# A nanobody against the helix and loop of a NADAR domain

A lone tryptophan is the largest side chain at this site on a bacterial NADAR domain-containing protein. It sits on a helix of mixed charged and hydrophobic residues that runs into a proline-containing loop. The structures and outcomes here were all computed: a structure predictor's assessment of the interface decided each effect, and nothing was measured in a lab.

Target: MTQKQKPRFEKKTEEQIWKENRERISEIALQHPECNGIPIFHFDGQYAFLSNFEPSPILVDGYSFENGEAAFQGFKDMTRIDDFATLRPSKAKQLGRQVTLRSDWESIKSDVMYKVVFAKFSQNEHLKKKLLETGDRLLVEGNWWNDKIWGIAGNKGENRLGEILMRVRKELKK

Starting nanobody: QVQLQESGGGLVQPGGSLRLSCAASGTIFGDFVMGWYRQAPGKERELVASILNERRTKYAESVEGRFTISRDNVKNTLYLQMNSLKPEDTAMYYCRDLFTGSWGQGTQVTVSS

Modelled complex:
């Protein structure tokens, strides 16, 4: 999940995201000596395919979805997961705020994100090719909507989506 | 495209000092993490020091207190001040732009009596 409900702000430019986050990106880069090449530090424009909002029909644990956001949100509440099957990302995010969270959600949400991202790129050949074309570049979700769990903002954040993307990229290489 | 050129290596006696320079060209956002690495014959290349900015530097334990990494953002140059040099510091020294993964060609440091 790469986008959250946020206050209305102007979208930041690539340069603004870089200047705001360059120290955190540097810290992440030091943790990844295997990475080479200029970091990808935002998932917009030419890199929008890395976002969970990218159209991507996927099957995860027997459930079908039209994008990663719908899949991620649907696993929050297994009694309502079928309601997410055809939702666009914004509607899936909205419905995901209304479900009753499974009691173990906080402990499993990164594993769910990994399964969703793996399904997205393993089941959609055009997306797999784009992911592999990023080579060994560091992948960081710099954002302007203050997501510090899945990405980074304000020079802080865990970049969990970026970490998962790099793991999946490595696993899909032969 | 970042290009890196090291200089300042040479032969020095134990206890001596050297200052390495790494001229960087082709920057896109002005600031990026850089580091100094070294490789002794038959050994793996190891990180010696890294600099994120003036407040964020890191050193290998074997050189802490003796080496100082710094950068001049106006000249776009990375430095390594090496004091109290020991024979164990003998190696080829490389600068690296950690964001692009680019390496310099290296400069030899030899510490010998």
């Amino acid at each position: 999940m790469t986008q959250k409900q946020k206050p209305r702000f102007e979208k930041k430019t690539e340069e603004q995201i870089w200047k705001e986050n360059r120290e955190r990106i540097s810290e992440i880069a030091l943790q990844h000596p295997e990475c080479n090449g200029i970091p990808i530090f935002h998932f917009d424009g030419q890199y929008a395919f890395l976002s969970n909002f990218e159209p991507s029909p996927i099957l995860v644990d027997g459930y079908s979805f039209e994008n990663g956001e719908a899949a991620f949100q649907g696993f929050k509440d297994m009694t309502r997961i079928d309601d997410f099957a055809t939702l666009r990302p914004s509607k899936a995010k909205q419905l995901g705020r209304q479900v009753t969270l499974r009691s173990d959600w906080e402990s499993i949400k990164s594993d769910v994100m990994y399964k969703v991202v793996f399904a997205k790129f393993s089941q959609n050949e055009h997306l797999k090719k784009k992911l592999l074309e990023t080579g060994d570049r560091l992948l960081v979700e710099g954002n302007w909507w203050n997501d510090k769990i899945w990405g980074i903002a304000g020079n802080k954040g865990e970049n969990r989506l970026g970490e998962i993307l790099m793991r999946v990229r490595k696993e899909l290489k032969k | 495209q970042v290009q890196l050129q090291e200089s300042g290596g040479g032969l020095v006696q134990p206890g001596g000092s050297l200052r390495l320079s790494c001229a960087a060209s082709g920057t896109i956002f002005g600031d990026f993490v850089m580091g100094w690495y070294r490789q002794a014959p038959g050994k793996e290349r190891e990180l010696v020091a890294s600099i994120l900015n003036e407040r964020r530097t890191k050193y290998a334990e074997s050189v802490e207190g003796r080496f100082t990494i710094s950068r001049d953002n106006v000249k776009n140059t990375l430095y390594l001040q090496m004091n109290s040099l020991k024979p164990e510091d003998t190696a080829m020294y490389y600068c690296r732009d950690l964001f692009t993964g680019s390496w310099g060609q290296g400069t030899q440091v030899t510490v010998s009596s």

Numbering is sequential along each chain, with no antibody scheme applied. In each round, a script edited the best design so far, called the parent sequence.

At the start, the binder's CDR1 lay along the target helix, with Phe29 on that tryptophan, Trp18, Asp31 on Arg22 and Val33 on Ser26. The binder's Ser50 (CDR2) and Leu98 (CDR3) rested on target Leu30. Further along CDR3, Phe99 packed against target Trp18 and Pro39, and Thr100 made a backbone hydrogen bond with target Gly37.

## The CDRs around Trp18 and Ser26

Round 1, L52F/N53D/F99L, was inferior by the score. Leu52 and Asn53, in the binder's CDR2, had no stable contacts to lose, whereas Phe99 spanned target Trp18 and Pro39. Leucine offers less flat surface to those rings, but the model could not place the variant reliably, and any of the edits could be responsible.

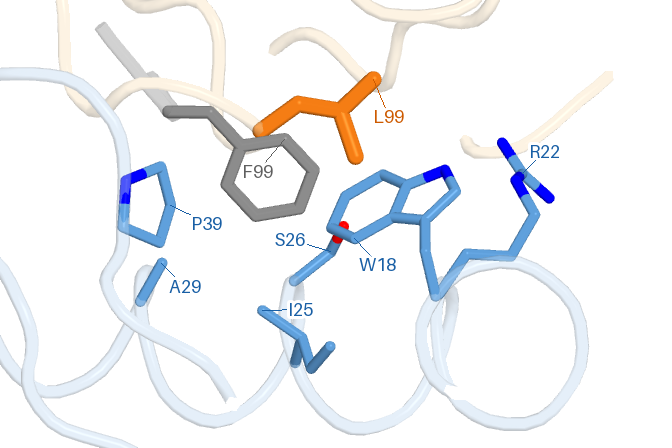
F99L near target Trp18, Ile25 and Pro39, with the old side chain gray, the new one orange and target residues blue. These views use one predicted model apiece and draw its polar contacts as dashes; a bond that most other predictions lack is treated as absent in the text.

In round 2, the calculation disfavored F99L/G101D. Besides removing the same aromatic ring, it put a charge at CDR3's Gly101, which had grazed target Asn36 and Gly37. Aspartate may fit poorly beside that loop, though no dependable pose emerged to show it.

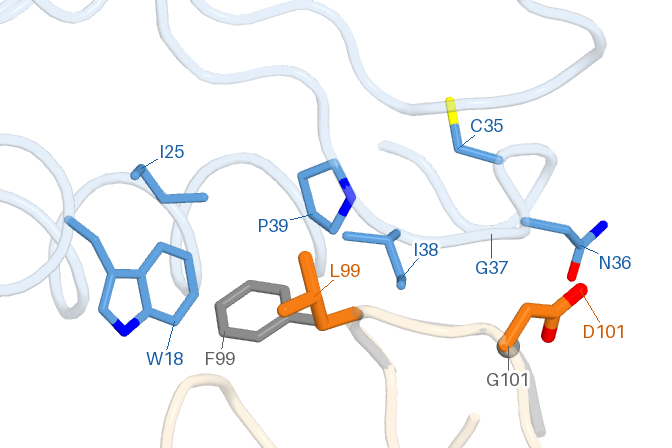
F99L/G101D laid onto the earlier pose, near target Trp18, Asn36, Gly37 and Pro39.

D31E/F99L, in round 3, was less likely to bind, by the model, and its docking was uncertain. Glutamate preserved the binder's negative charge beside target Arg22, a conservative change. Suspicion therefore fell on the recurring F99L, although it was never tested alone.

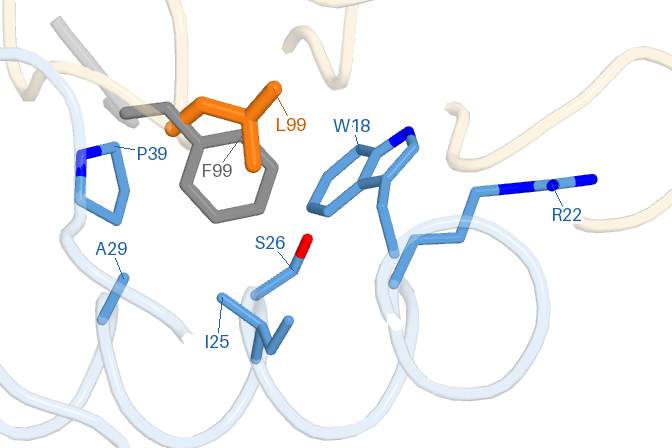
F99L beside target Trp18, Arg22 and Pro39.

Round 4 tried V33L/L52M/R96K, which was inferior by the score. It enlarged the binder residue resting on target Ser26, altered the uninvolved Leu52, and replaced CDR3's Arg96, which brushed target Pro33 and Cys35. Without a trustworthy pose, these conservative swaps could not be told apart.

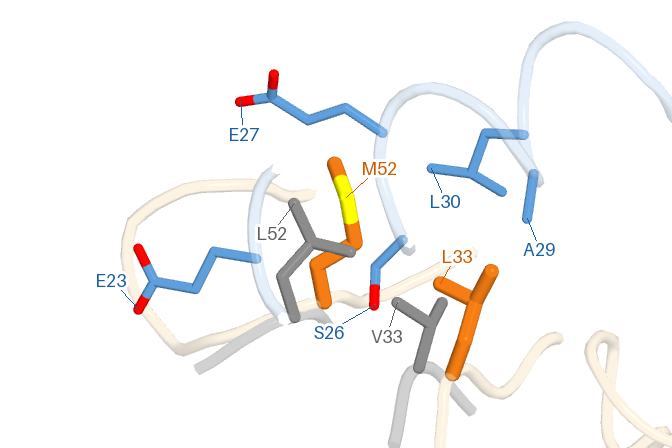
V33L and L52M facing target Glu23, Ser26 and Leu30.

The calculation also disfavored round 5's V33I/N53G, leaving its placement unresolved. Isoleucine might crowd target Ser26, as leucine might have, while glycine at the non-contacting position 53 could loosen CDR2.

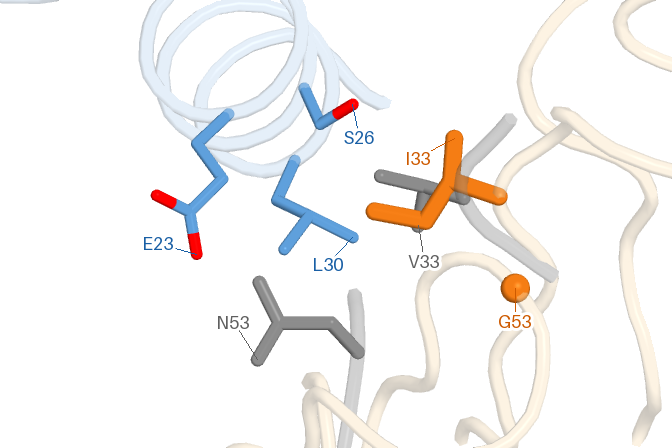
V33I/N53G near target Glu23, Ser26 and Leu30.

## CDR3 and CDR2 at the edges of the site

Round 6, R96G/G101E, was less likely to bind, by the model. Both binder positions had lightly touched the target loop between Pro33 and Gly37. The edits removed a hydrogen-bond donor and added an acid beside backbone carbonyls, plausibly a poor trade, but yielded no reliable complex.

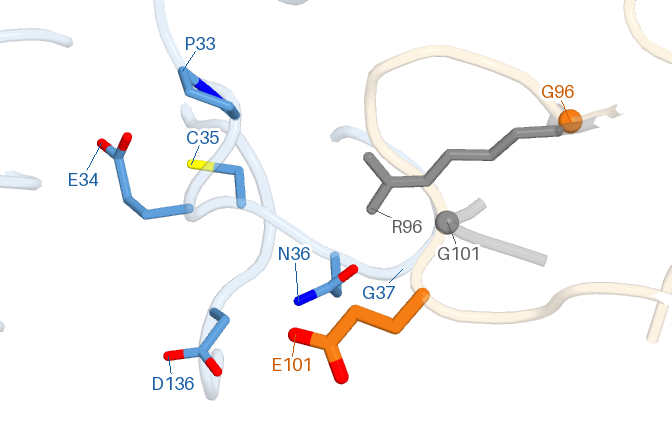
R96G/G101E laid onto the earlier pose, beside target Pro33, Cys35, Asn36 and Gly37.

F29I/F99H/T100L was inferior by the score in round 7. Both binder phenylalanines on target Trp18 were replaced, one by a more polar ring. Thr100's bond to target Gly37 used the backbone, which leucine could also supply, so lost aromatic packing is a reasonable guess. The pose was too uncertain to check.

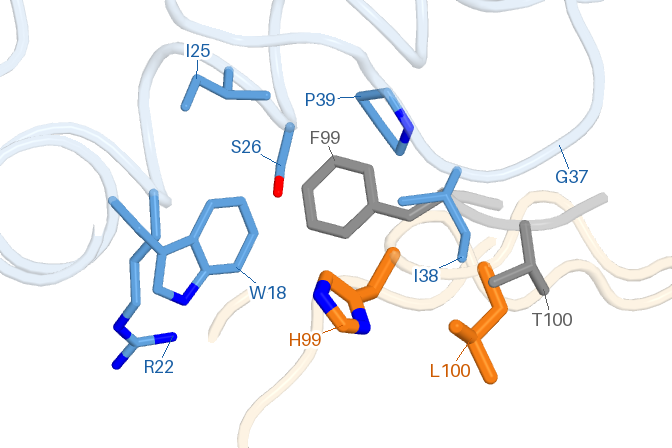
F99H and T100L near target Trp18, Gly37 and Pro39.

In round 8, the single edit R56G was disfavored by the calculation and gave no convincing pose. CDR2's Arg56 had only skimmed target Glu23 and Glu27, so its contacts explain little. Glycine may have sacrificed longer-range attraction or made the loop too flexible.

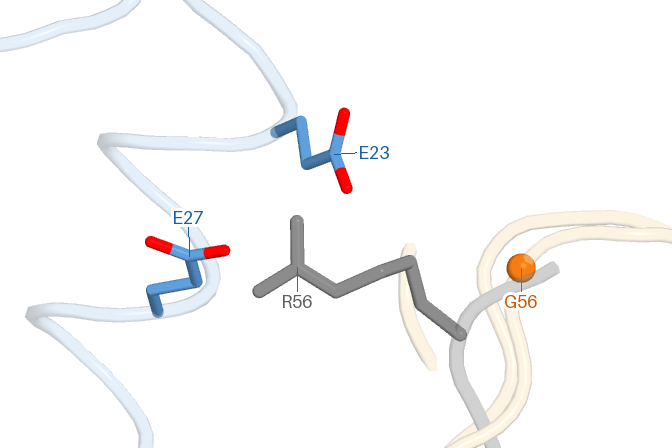
R56G opposite target Glu23 and Glu27.

R96Q, in round 9, was less likely to bind, by the model, which again could not settle on a placement. The binder's Arg96 had made only glancing contact with target Pro33 and Cys35. Glutamine is shorter and neutral, suggesting that reach or charge mattered there. The starting design remained the parent sequence.

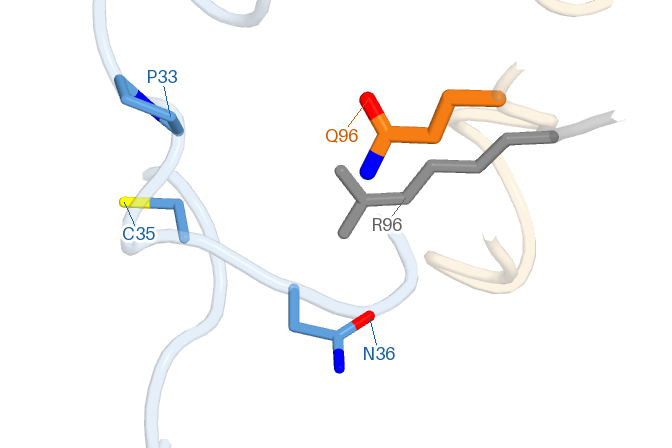
R96Q beside target Pro33, Cys35 and Asn36.

## The helix face from Trp18 to Leu30

Round 10 brought S50G/L52V/N53P, which was superior by the score. Previously unengaged CDR2 positions now met the target helix: Val52 packed on Glu23 and Ser26, and Pro53 on Arg22 and Glu23. Gly50 kept only a faint touch on target Leu30.

Elsewhere, the binder's Tyr37 gained a hydrogen bond to the Leu30 backbone, Arg56 and Lys58 settled against target Glu23 and Glu27, and Phe29 left Trp18. Compact valine and rigid proline may have shaped CDR2 to the helix, though no edit was isolated. All three passed into the new parent sequence.

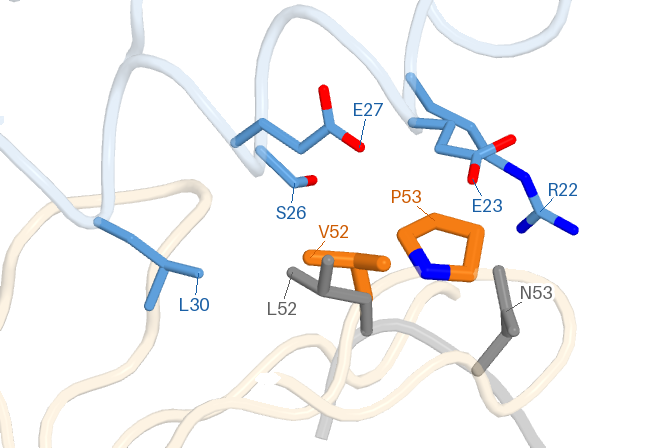
L52V and N53P against target Arg22, Glu23 and Ser26.

Round 11's F29K was about level by the score and was not kept. Neither phenylalanine nor lysine held a contact from this CDR1 position, which probably explains the tolerance. The binder's Arg96 traded its hydrogen bond to target His32 for bonds to Pro33 and Asn36, Leu98 gained packing on target Ala29, and Thr100 lost its bond to Gly37.

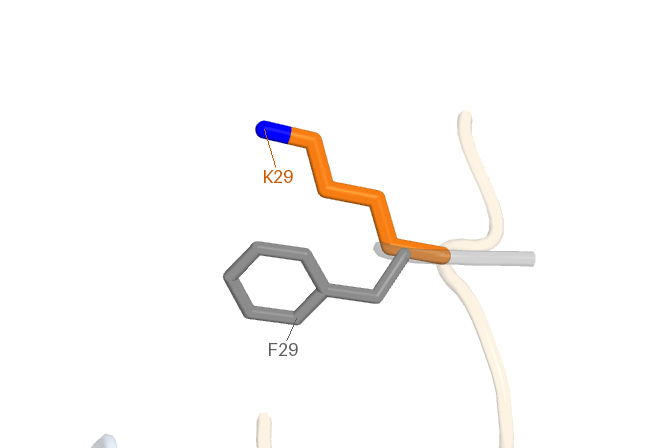
F29K, with the old binder laid onto the new pose and no target residue close enough to draw.

## CDR3 where the helix meets the loop

In round 12, R96G was far less likely to bind, by the model. In the parent sequence, Arg96 now donated hydrogen bonds to the backbone of target Ala29, His32 and Cys35 while packing on Pro33. Glycine can do none of this, and no credible pose remained. Arginine's broad, charged tip suits the carbonyls at a helix end, a reading consistent with the earlier lysine and glutamine variants.

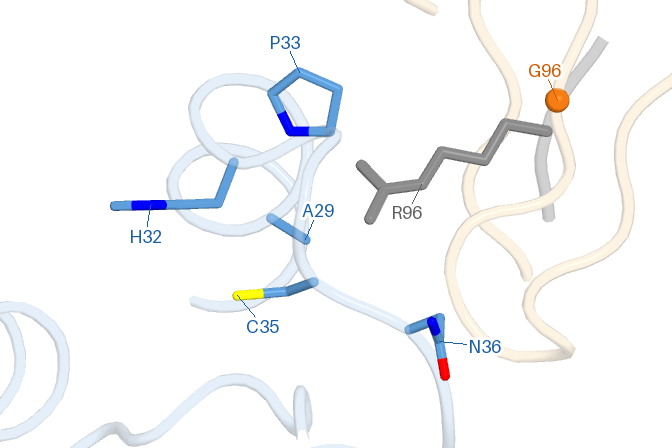
R96G beside target Ala29, His32, Pro33 and Cys35.

The calculation favored L98P in round 13, and it joined the parent sequence. The binder's Leu98 had packed on target Leu30, whereas proline sat against Ala29. Neighboring Phe99 gained packing on target Ser26 and exchanged its packing on Ile38 for a backbone hydrogen bond, while Thr100 released Gly37. Proline may have stiffened CDR3 in a shape that fits close to the small alanine.

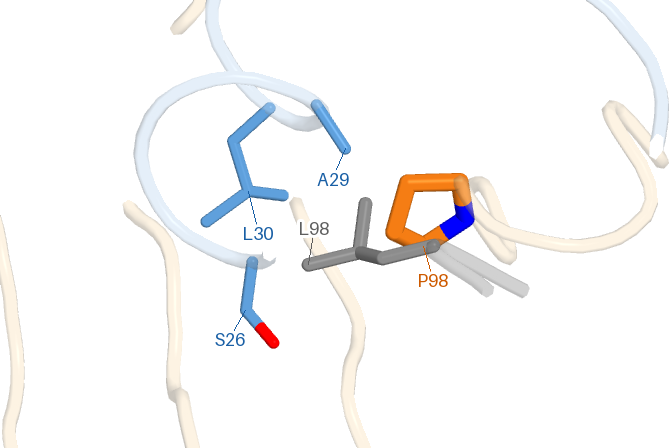
L98P against target Ser26, Ala29 and Leu30.

Round 14, G50I/F99W, was far inferior by the score. Ile50 did pack on target Leu30, which glycine had scarcely reached. But Trp99 shifted toward target Arg22, Ile38 and Phe41, keeping Pro39 while giving up Phe99's contacts with Trp18, Ile25, Ser26 and Ala29 and its backbone bond.

The binder's Asp31 also lost a salt bridge to target Arg22, and Val52 and Pro53 lost some helix packing, despite gains at Val33, Tyr37 and Arg96. Extra bulk at either edited position may have displaced the binder.

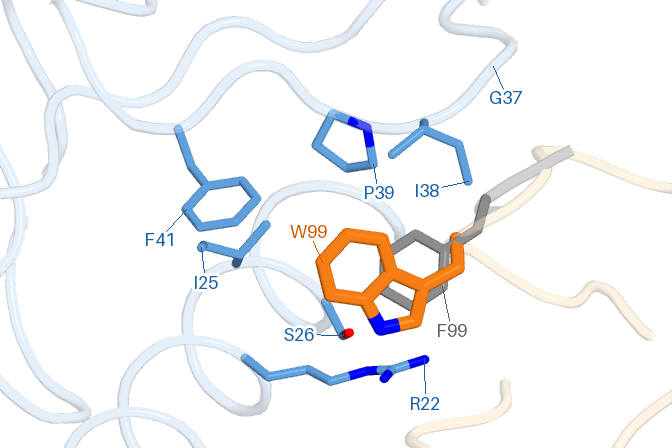
F99W among target Arg22, Ile38, Pro39 and Phe41.

P98F/T100Q/G101N was strongly disfavored by the calculation in round 15. It replaced the binder's proline on target Ala29 with a large ring and enlarged the residues skirting target Asn36 and Gly37. Crowding or lost rigidity could explain this, but the model found no firm arrangement.

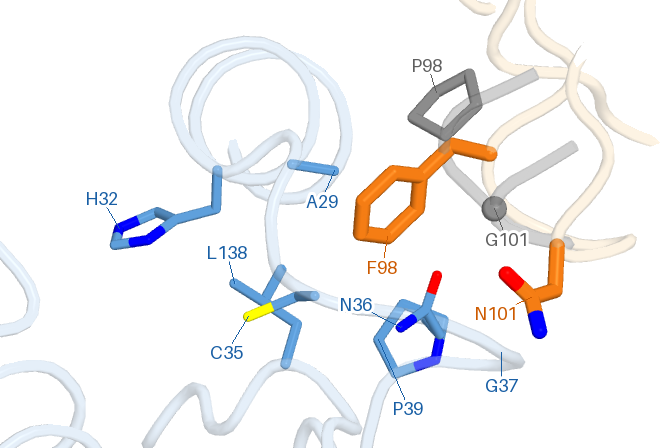
P98F and G101N near target Ala29, Asn36 and Gly37.

## CDR2 opposite Glu23, Glu27 and Leu30

Round 16's G50S/R56F was more likely to bind, by the model, and both edits were kept. Restored Ser50 packed on target Leu30 again. Phe56 merely brushed target Glu27, surrendering Arg56's packing and salt bridge with Glu23, but the binder's Arg55 took over that bridge.

The binder's Phe32 and Val33 gained packing on target Arg22 and Glu23, respectively. Meanwhile Asp31 lost its bridge to Arg22, Pro53 left that residue, and Val52 left Ser26. The edits cannot be credited separately, but position 56 evidently did not require a positive charge in this setting.

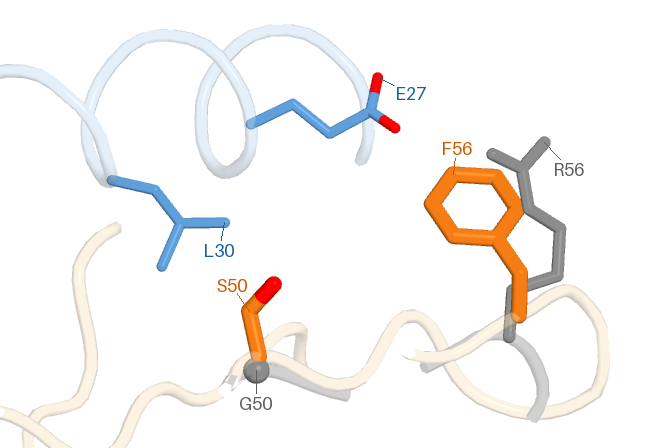
G50S/R56F near target Glu27 and Leu30, with the old binder laid onto the new pose.

## The whole interface

Round 16 gave the best design overall. It carried L52V/N53P/R56F/L98P, was far superior to the start by the score, and had a confidently predicted interface.

Final nanobody: QVQLQESGGGLVQPGGSLRLSCAASGTIFGDFVMGWYRQAPGKERELVASIVPERFTKYAESVEGRFTISRDNVKNTLYLQMNSLKPEDTAMYYCRDPFTGSWGQGTQVTVSS

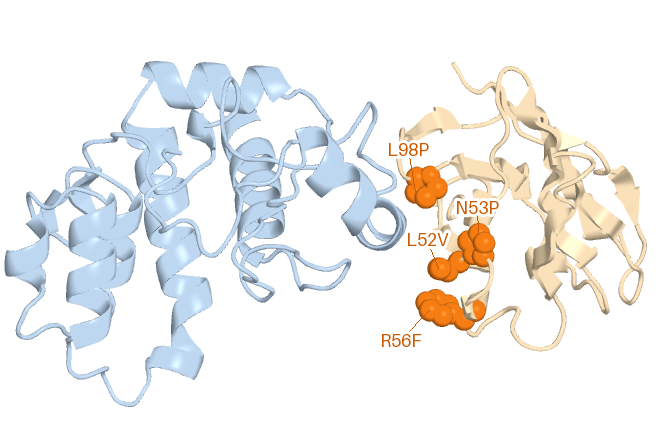
The final complex, with the target pale blue, the binder pale orange and side chains that differ from the start as orange spheres.

The predictions favor a binder that grips both helix and loop. In CDR3, they favor Arg96 bonding to the backbone of target Ala29, His32 and Cys35, and a compact, rigid Pro98 against Ser26, Ala29 and Leu30. These positions have the clearest single-edit support. Phe99 covers target Trp18, Arg22, Ile25 and Pro39, and Thr100 bonds through its backbone to Gly37.

Along the helix, the modelled interface uses small binder side chains at Val33, Ser50 and Val52, with Phe32 on target Arg22 and Arg55 pairing with Glu23. The framework contributes Tyr37 and Leu47 at target Leu30, and Trp103 at Pro33.

The calculations argue against replacing Arg96 or putting glycine at binder position 56. More tentatively, since these edits came only in combinations, they discourage replacing Phe99, enlarging Val33 or Gly101, and putting isoleucine at 50 or phenylalanine at 98.